User: I'd like to understand the surface a nanobody is meant to cover on the antibiotic biosynthesis monooxygenase from Conexibacter. What does that patch offer, given these two sequences?
Target: MAGVVHIPWYATVFRQDRVAAALQEVAPIALRYGATEIQIHQSRDDRYRFTHMIWFESRLAWETFWEGPEMVQFRARYAGWYQVPVLYVWHEVIARYEVEPAEEAPVAVEAPAPAADEAA
Starting nanobody: QVKLEESGGGLVQAGGSLRLSCAASGSISSIVVMGWFRQAPGKEREFVADIFDETGSTYYADSVKGRFTIYRDNYKNTVYLQMNSLKPEDTAVYYCNADLPGSPEDYWGQGTQVTVSS

In silico complex, binder last:
Amino acid sequence: MAGVVHIPWYATVFRQDRVAAALQEVAPIALRYGATEIQIHQSRDDRYRFTHMIWFESRLAWETFWEGPEMVQFRARYAGWYQVPVLYVWHEVIARYEVEPAEEAPVAVEAPAPAADEAA
Amino acid sequence: QVKLEESGGGLVQAGGSLRLSCAASGSISSIVVMGWFRQAPGKEREFVADIFDETGSTYYADSVKGRFTIYRDNYKNTVYLQMNSLKPEDTAVYYCNADLPGSPEDYWGQGTQVTVSS
């Protein structure tokens, strides 16, 4: 079952820029485990707070990545830079809407497309 | 334990350049990142630049991108900050900083003053 995981990282004192850098270095590795999209959001309200979102085709793929050697090494290498425990949450995508392409298609008055599966 | 010693600060005219050095000694083989922070009078200490040991990747605060360059020597025990096109707002005490894996605290130097006159 496809879904998205939200990983809530919270930096320790003075490590917000280091966590931002470290996450960007490790994030692409999820693509080797079948991730289809990766977004890392750093809060403007609290620069220490991150939401690291990864779309996977299955929960098993997510778990294999998270417990894989790269992420285990990442968490060990940067222990002390982020608060523990890291309480990720697995989500089902129940709706997604996008702005239509800029090229004008005169398909007016159509009902909105039904919410579908993950678009990307 | 890690000891950090900064040098290279001083007084310089706006538009000028300085190079800061940070020499690390002690248990330095486990350092994962070294970098620079700065603190101007009445302001919070702020990030300037980092260099990661494993990859050599560098990261900069937006306010210094294109003007400052962080790099290290071939032996990875000294980190430099080349500061070009200096502005009065760069005036601050510059602190070297290092982090190690699993350490509950990072390490700081005593700081070096940089003063940029207009």
């Amino acid at each position: 079952m496809a879904g998205v995981v939200h990983i809530p990282w919270y930096a320790t004192v003075f490590r917000q820029d280091r966590v931002a850098a470290a996450l960007q270095e490790v994030a692409p590795i999820a693509l080797r485990y079948g991730a289809t999209e990766i977004q890392i959001h750093q809060s403007r309200d609290d620069r220490y707070r991150f939401t690291h979102m990864i779309w996977f085709e299955s929960r098993l793929a997510w778990e294999t990545f998270w417990e894989g050697p790269e992420m285990v090494q990442f968490r060990a290498r940067y222990a002390g830079w982020y608060q523990v425990p890291v309480l990720y949450v697995w989500h089902e995508v129940i709706a997604r809407y996008e702005v239509e392409p800029a090229e004008e298609a005169p398909v007016a008055v159509e009902a909105p497309a039904p919410a579908a599966d993950e678009a990307a | 334990q890690v000891k950090l010693e900064e040098s290279g600060g001083g007084l310089v005219q706006a538009g000028g350049s300085l190079r800061l050095s940070c020499a690390a000694s002690g248990s330095i083989s486990s350092i994962v990142v070294m970098g620079w922070f700065r603190q101007a009078p009445g302001k919070e200490r702020e990030f300037v630049a980092d260099i990661f040991d494993e990859t050599g990747s560098t990261y900069y605060a937006d306010s210094v991108k294109g003007r400052f360059t962080i790099y290290r020597d071939n032996y990875k025990n000294t980190v430099y900050l080349q500061m070009n096109s200096l502005k009065p707002e760069d005036t601050a005490v510059y602190y070297c900083n290092a982090d190690l894996p699993g350490s509950p605290e990072d390490y700081w130097g005593q700081g070096t003053q940089v003063t940029v006159s207009s």

Advisor: It mixes charge with grease. One target helix presents Asp17, Arg18, Ala21, Ala22, Gln24 and Glu25. Beside it lie the helix residues Ala76, Arg77 and Tyr78, and the loop residues Phe14, Arg15, Ala79, Gly80 and Trp81. Both chains are numbered sequentially. All poses and rankings here are computed by structure prediction, and no experiment has confirmed them. For the starting nanobody, the first parent, the model settles on no reliable pose, so its contacts can't be read.

User: Start with CDR3 of the binder. What does the replacement Asp99 to Leu do?

Advisor: This variant ranks lower than the parent, which stays in place. Neither version has a dependable pose, so no contact explains the result. All that is certain is that a negative charge gives way to a greasy side chain.

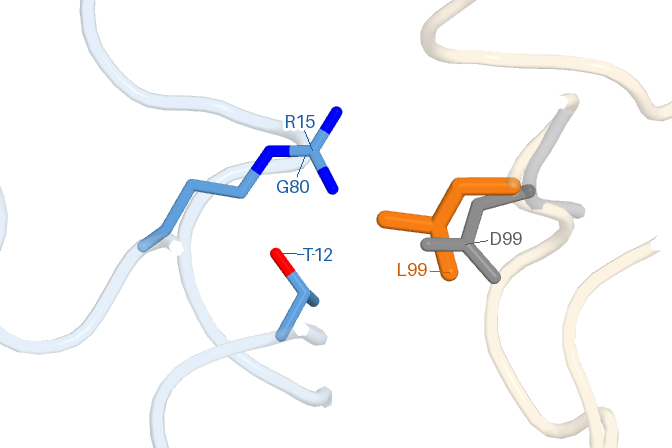
Binder Asp99 (gray) to Leu (orange), with the parent laid onto the variant's pose and target Thr12, Arg15 and Gly80 in blue. Here and below, any dashes link polar atoms that lie close in one sampled model; a bond that most other predictions lack is treated as absent in the text.

User: And at the same position, Asp99 to Trp?

Advisor: Predicted binding is again weaker, and the parent is kept. Trp is large and aromatic where Leu is smaller, yet both remove the acid. With no trustworthy pose before or after, the reason stays open.

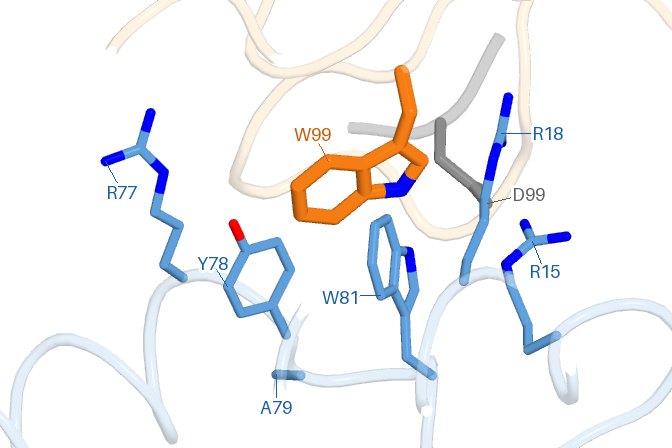
Binder Asp99 to Trp, with target Arg15, Arg18, Arg77, Tyr78, Ala79 and Trp81.

User: Next, also in CDR3, Gly102 to Ser. How does it compare?

Advisor: The predicted effect is negative, so the parent doesn't change. Ser adds a small polar side chain where Gly has none, but without a reliable pose for either version the contacts can't say why that matters.

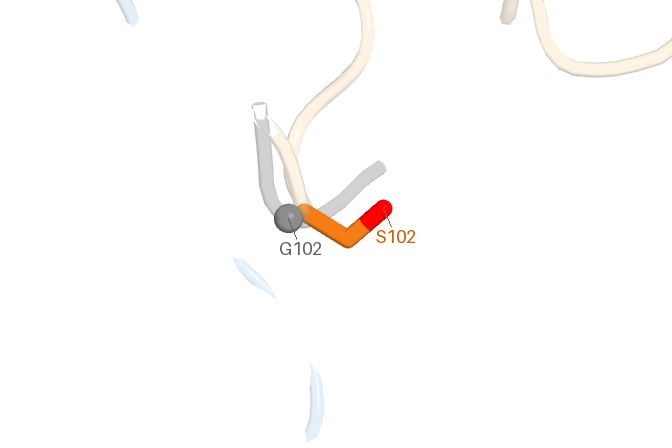
Binder Gly102 to Ser, with the parent laid onto the variant's pose and no target residue close enough to be drawn.

User: Moving to CDR2, what about Asp50 to Leu?

Advisor: This variant ranks far higher and becomes the new parent. The model now gives a confident pose, in which Leu50 lies against target Asp17 and Arg18. A likely reason is that Leu brings a nonpolar surface and removes a negative charge that would sit near the target's own Asp17.

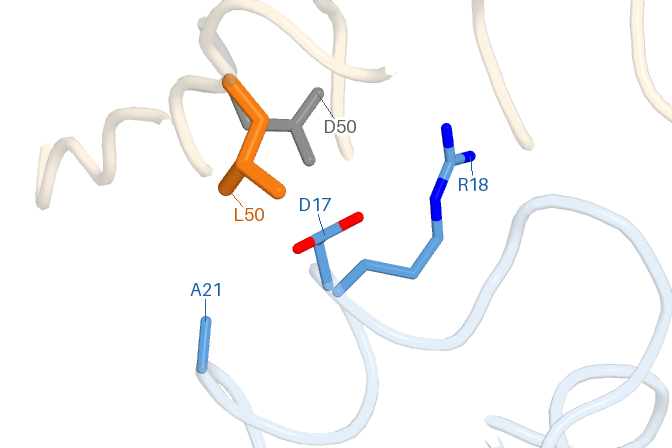
Binder Asp50 to Leu, with target Asp17, Arg18 and Ala21.

User: In CDR1 of that new parent, what does Val33 to Ile do?

Advisor: It is expected to be a weaker binder, so the parent stays. Val33 touches target Arg18 and Trp81, and Ile33 touches the same two. Elsewhere, binder Arg45 and Trp108 lose their contact with Phe14, while Leu50 gains Ala21, Thr55 gains a hydrogen bond to Glu25 and Asp106 a salt bridge with Arg18. The extra bulk of Ile may shift the fit, but these mixed changes don't settle it.

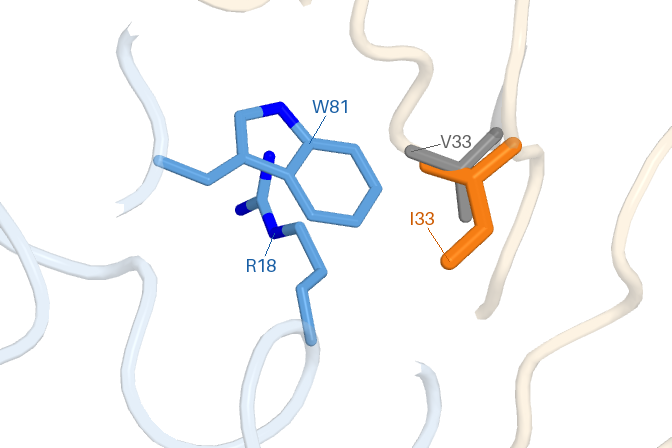
Binder Val33 to Ile, with target Arg18 and Trp81.

User: Now three replacements together: Val32 to Lys in CDR1, Glu54 to Ser in CDR2 and Gly102 to Asp in CDR3.

Advisor: The combination ranks lower, and the parent is retained. Val32 rests against target Arg77, Tyr78 and Trp81; Lys32 keeps only Arg77, adding a hydrogen bond to its backbone. Glu54 has a salt bridge with Arg77 that Ser54 can't form, and position 102 loses a backbone-to-backbone hydrogen bond with Arg77. Losing an acid beside Arg77 while adding a positive Lys is a plausible cause, but the three effects can't be separated.

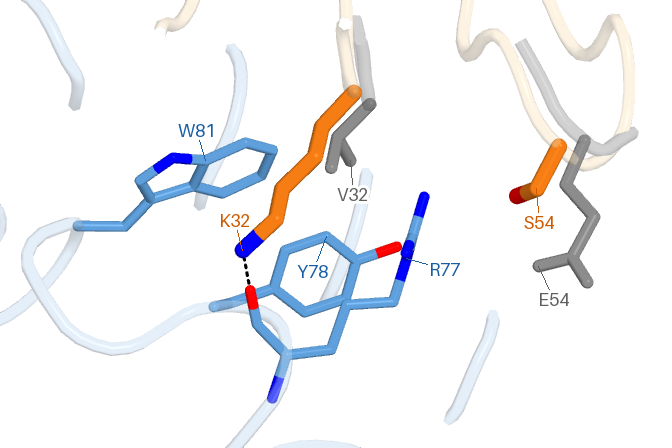
Binder Val32 to Lys and Glu54 to Ser, with target Arg77, Tyr78 and Trp81.

User: What happens in CDR2 with Phe52 to Arg?

Advisor: Predicted binding is far weaker, and the parent stands. Phe52 sits among target Ala21, Ala22, Tyr78 and Trp81, and with Arg52 the model no longer finds a dependable pose. A charged side chain probably suits this largely nonpolar pocket badly.

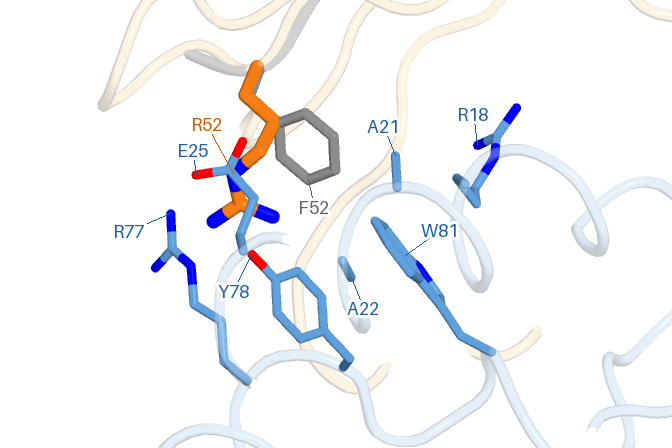
Binder Phe52 to Arg, with the variant laid onto the parent's pose and target Arg18, Ala21, Ala22, Glu25, Arg77, Tyr78 and Trp81.

User: Back at position 50, how does Leu50 to Ser fare?

Advisor: It ranks far lower, so Leu50 remains. The contact with target Asp17 and Arg18 disappears along with the confident pose. Ser is as uncharged as Leu, which suggests that losing the original Asp's charge is not enough here: the nonpolar bulk seems to count.

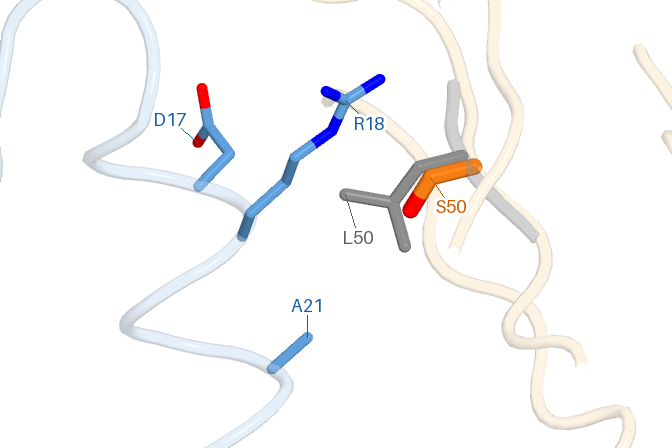
Binder Leu50 to Ser, with target Asp17, Arg18 and Ala21.

User: With a readable pose in hand, what does Asp99 to Leu do in this parent?

Advisor: The predicted effect is negative once more, and Asp99 is kept. Now the contacts can be seen: Asp99 forms salt bridges with target Arg15 and Arg18, and both bonds to and rests against Trp81. Leu99 keeps only the contact with Trp81. Losing a negative charge between two arginines is the likely cost, even though Thr55 and Asp106 gain polar contacts elsewhere.

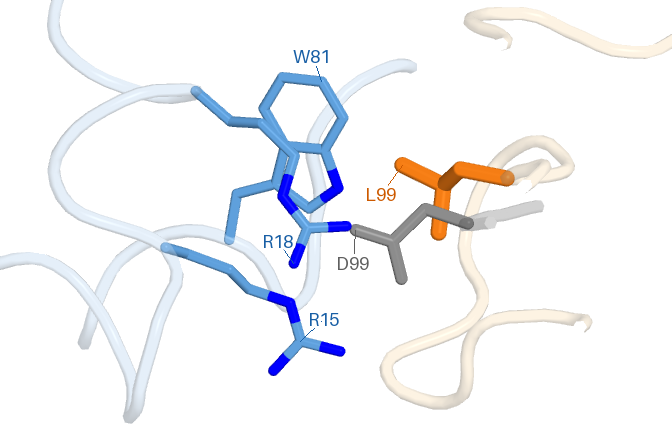
Binder Asp99 to Leu, with target Arg15, Arg18 and Trp81.

User: In CDR2, how about Thr55 to Leu?

Advisor: This variant is expected to be a weaker binder than the parent, which carries on. Thr55 only grazes target Glu25, and Leu55 has no lasting contact at all. A greasy side chain has little to offer an acid, which may be part of the reason.

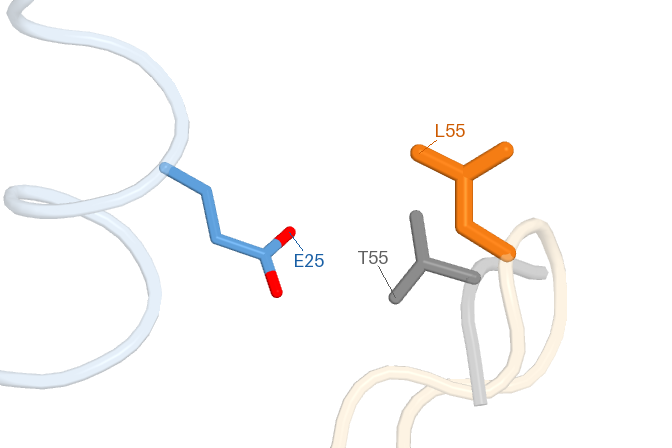
Binder Thr55 to Leu, with target Glu25.

User: Three CDR2 replacements at once now: Leu50 to Ala, Phe52 to Trp and Ser57 to Arg.

Advisor: Together they rank far lower, and none is carried forward. Ala50 no longer reaches target Asp17 and Arg18. Trp52 keeps Ala21 and Trp81 and gains Arg18, but loses Ala22 and Tyr78. Ser57 has a hydrogen bond to Glu25, while Arg57 merely brushes it. The shortened side chain at 50 is a plausible contributor, though the set doesn't isolate any one change.

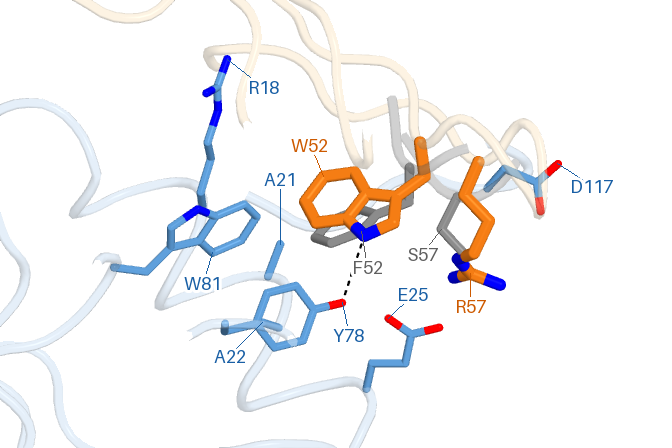
Binder Phe52 to Trp and Ser57 to Arg, with target Arg18, Ala21, Ala22, Glu25, Tyr78, Trp81 and Asp117.

User: In CDR3, what does Ser103 to Asp do?

Advisor: Predicted binding is weaker, and Ser103 stays. It makes only light contact with target Arg15, Ala79 and Gly80, and Asp103 keeps just a touch of Ala79. An acid might have been expected to favor nearby Arg15, yet no such contact appears, and the small changes leave the result largely unexplained.

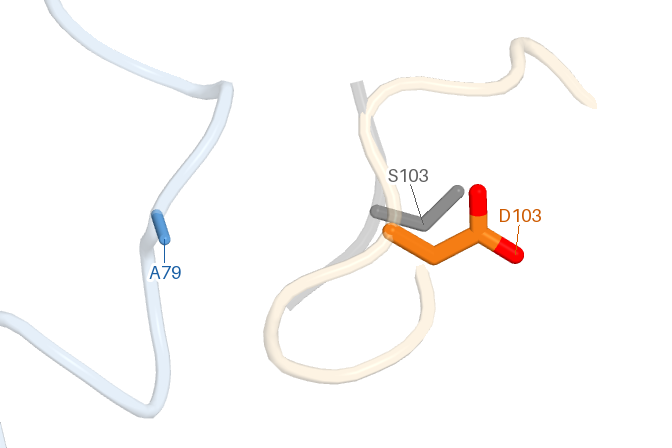
Binder Ser103 to Asp, with target Ala79.

User: And a subtle change in CDR2, Phe52 to Tyr?

Advisor: It ranks far lower, so the parent keeps Phe52. The reliable pose is lost, and with it the contacts to target Ala21, Ala22, Tyr78 and Trp81. Tyr keeps the aromatic ring and adds a hydroxyl, so that polar group may be poorly tolerated in this pocket.

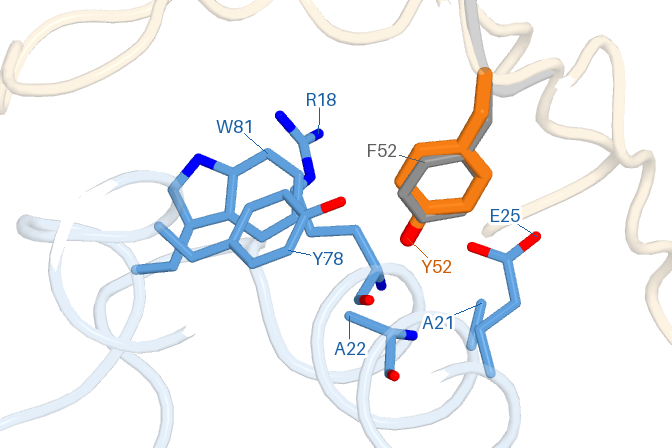
Binder Phe52 to Tyr, with target Arg18, Ala21, Ala22, Glu25, Tyr78 and Trp81.

User: What about Pro101 to Asp in CDR3?

Advisor: The predicted effect is strongly positive, and this variant becomes the parent. Pro101 scarcely meets target Arg77, whereas Asp101 forms a salt bridge with it. That pairing of opposite charges is the likely gain. Thr55 also picks up a hydrogen bond to Glu25, although Val32 loses Tyr78 and Trp81 and Val33 loses Arg18.

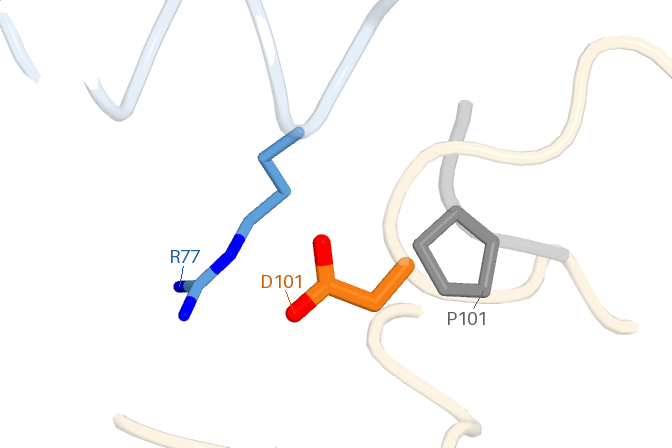
Binder Pro101 to Asp, with target Arg77.

User: In this new parent, what does Ser57 to Ala do in CDR2?

Advisor: It ranks lower, and Ser57 is retained. Its hydrogen bond to target Glu25 is gone, leaving Ala57 with a faint contact. Since Ala is also small but lacks a polar group, the missing hydrogen bond is the probable reason.

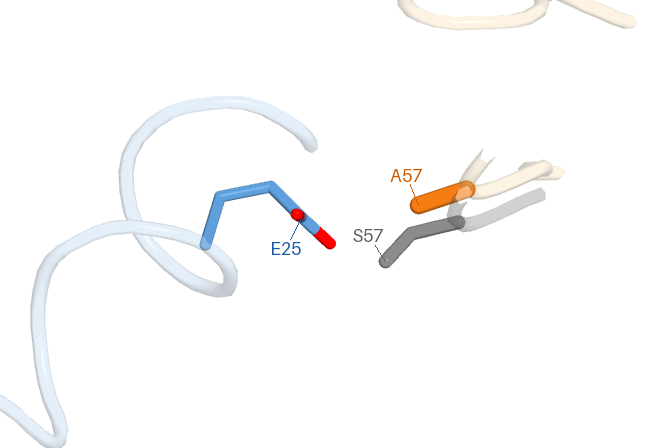
Binder Ser57 to Ala, with target Glu25.

User: Another set of three: Phe52 to Met and Ser57 to Asn in CDR2, with Pro104 to Lys in CDR3.

Advisor: This variant ranks higher and replaces the parent. Met52 keeps Phe52's contacts with target Ala21, Ala22, Glu25 and Tyr78 and adds Trp81. Asn57 preserves the hydrogen bond to Glu25. Lys104 keeps the backbone hydrogen bond to Arg15 and also lies against Gly80. Val32 and Val33 regain their lost contacts, while Asp106 gives up a salt bridge with Arg15. Better nonpolar contact may help, but the credit can't be divided among the three.

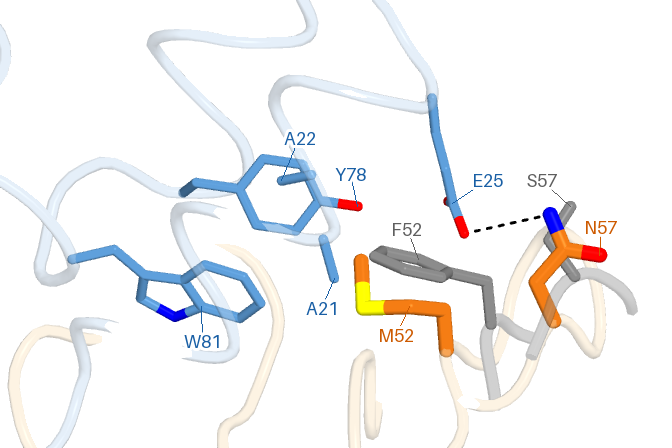
Binder Phe52 to Met and Ser57 to Asn, with target Ala21, Ala22, Glu25, Tyr78 and Trp81.

User: And in CDR1, Val32 to Ile?

Advisor: Predicted binding is essentially unchanged, so the parent stays. Val32 and Ile32 both rest against target Arg77, Tyr78 and Trp81. The two side chains are alike in character, which fits the even result.

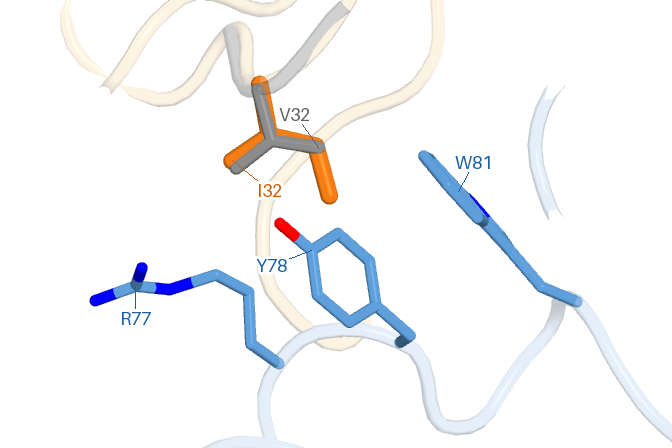
Binder Val32 to Ile, with target Arg77, Tyr78 and Trp81.

User: Which design stands at the end?

Advisor: The parent from the Met52, Asn57 and Lys104 set, which also carries Leu50 and Asp101. It ranks far higher than the starting nanobody, with a confident predicted interface.
Final design: QVKLEESGGGLVQAGGSLRLSCAASGSISSIVVMGWFRQAPGKEREFVALIMDETGNTYYADSVKGRFTIYRDNYKNTVYLQMNSLKPEDTAVYYCNADLDGSKEDYWGQGTQVTVSS

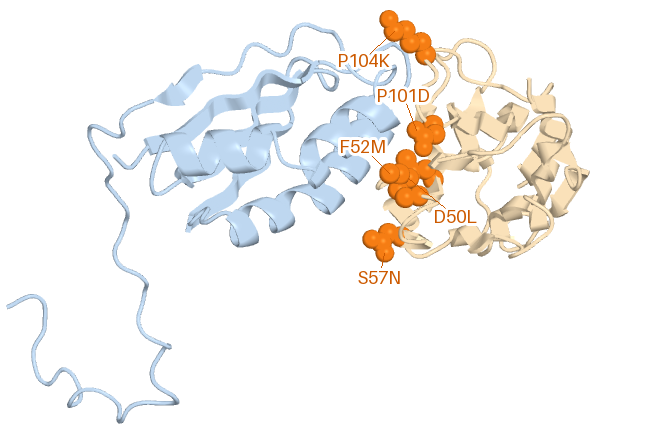
The whole final complex, with the target in pale blue, the binder in pale orange and the side chains that differ from the start as orange spheres.

User: So what does this target want from a binder?

Advisor: The predictions favor nonpolar side chains in the middle and well-placed acids around them. Position 50 wants Leu, against Asp17 and Arg18; Asp and Ser both rank far lower. Position 52 wants an uncharged, nonpolar side chain among Ala21, Ala22, Tyr78 and Trp81. Phe serves, and Met appears in a better-ranked set, while Arg and Tyr cost the pose. Val or Ile suits position 32, but Val is preferred at 33.

The target's arginines call for acids: Asp99 for Arg15 and Arg18, Asp101 for Arg77. Glu54 also pairs with Arg77, though its loss was only seen alongside other changes. Placement matters, since Asp103 doesn't help. Near Glu25, a small polar side chain at 57 keeps a hydrogen bond: Ser does, and so does Asn, while Ala ranks lower. Thr is favored over Leu at 55.

What to avoid, then, is charge or added polarity at 52, a lost nonpolar side chain at 50 and a lost acid at 99. Gly102 is best left alone, though the reason is less clear. Lys104 comes with a favorable set, so its own value remains unproven.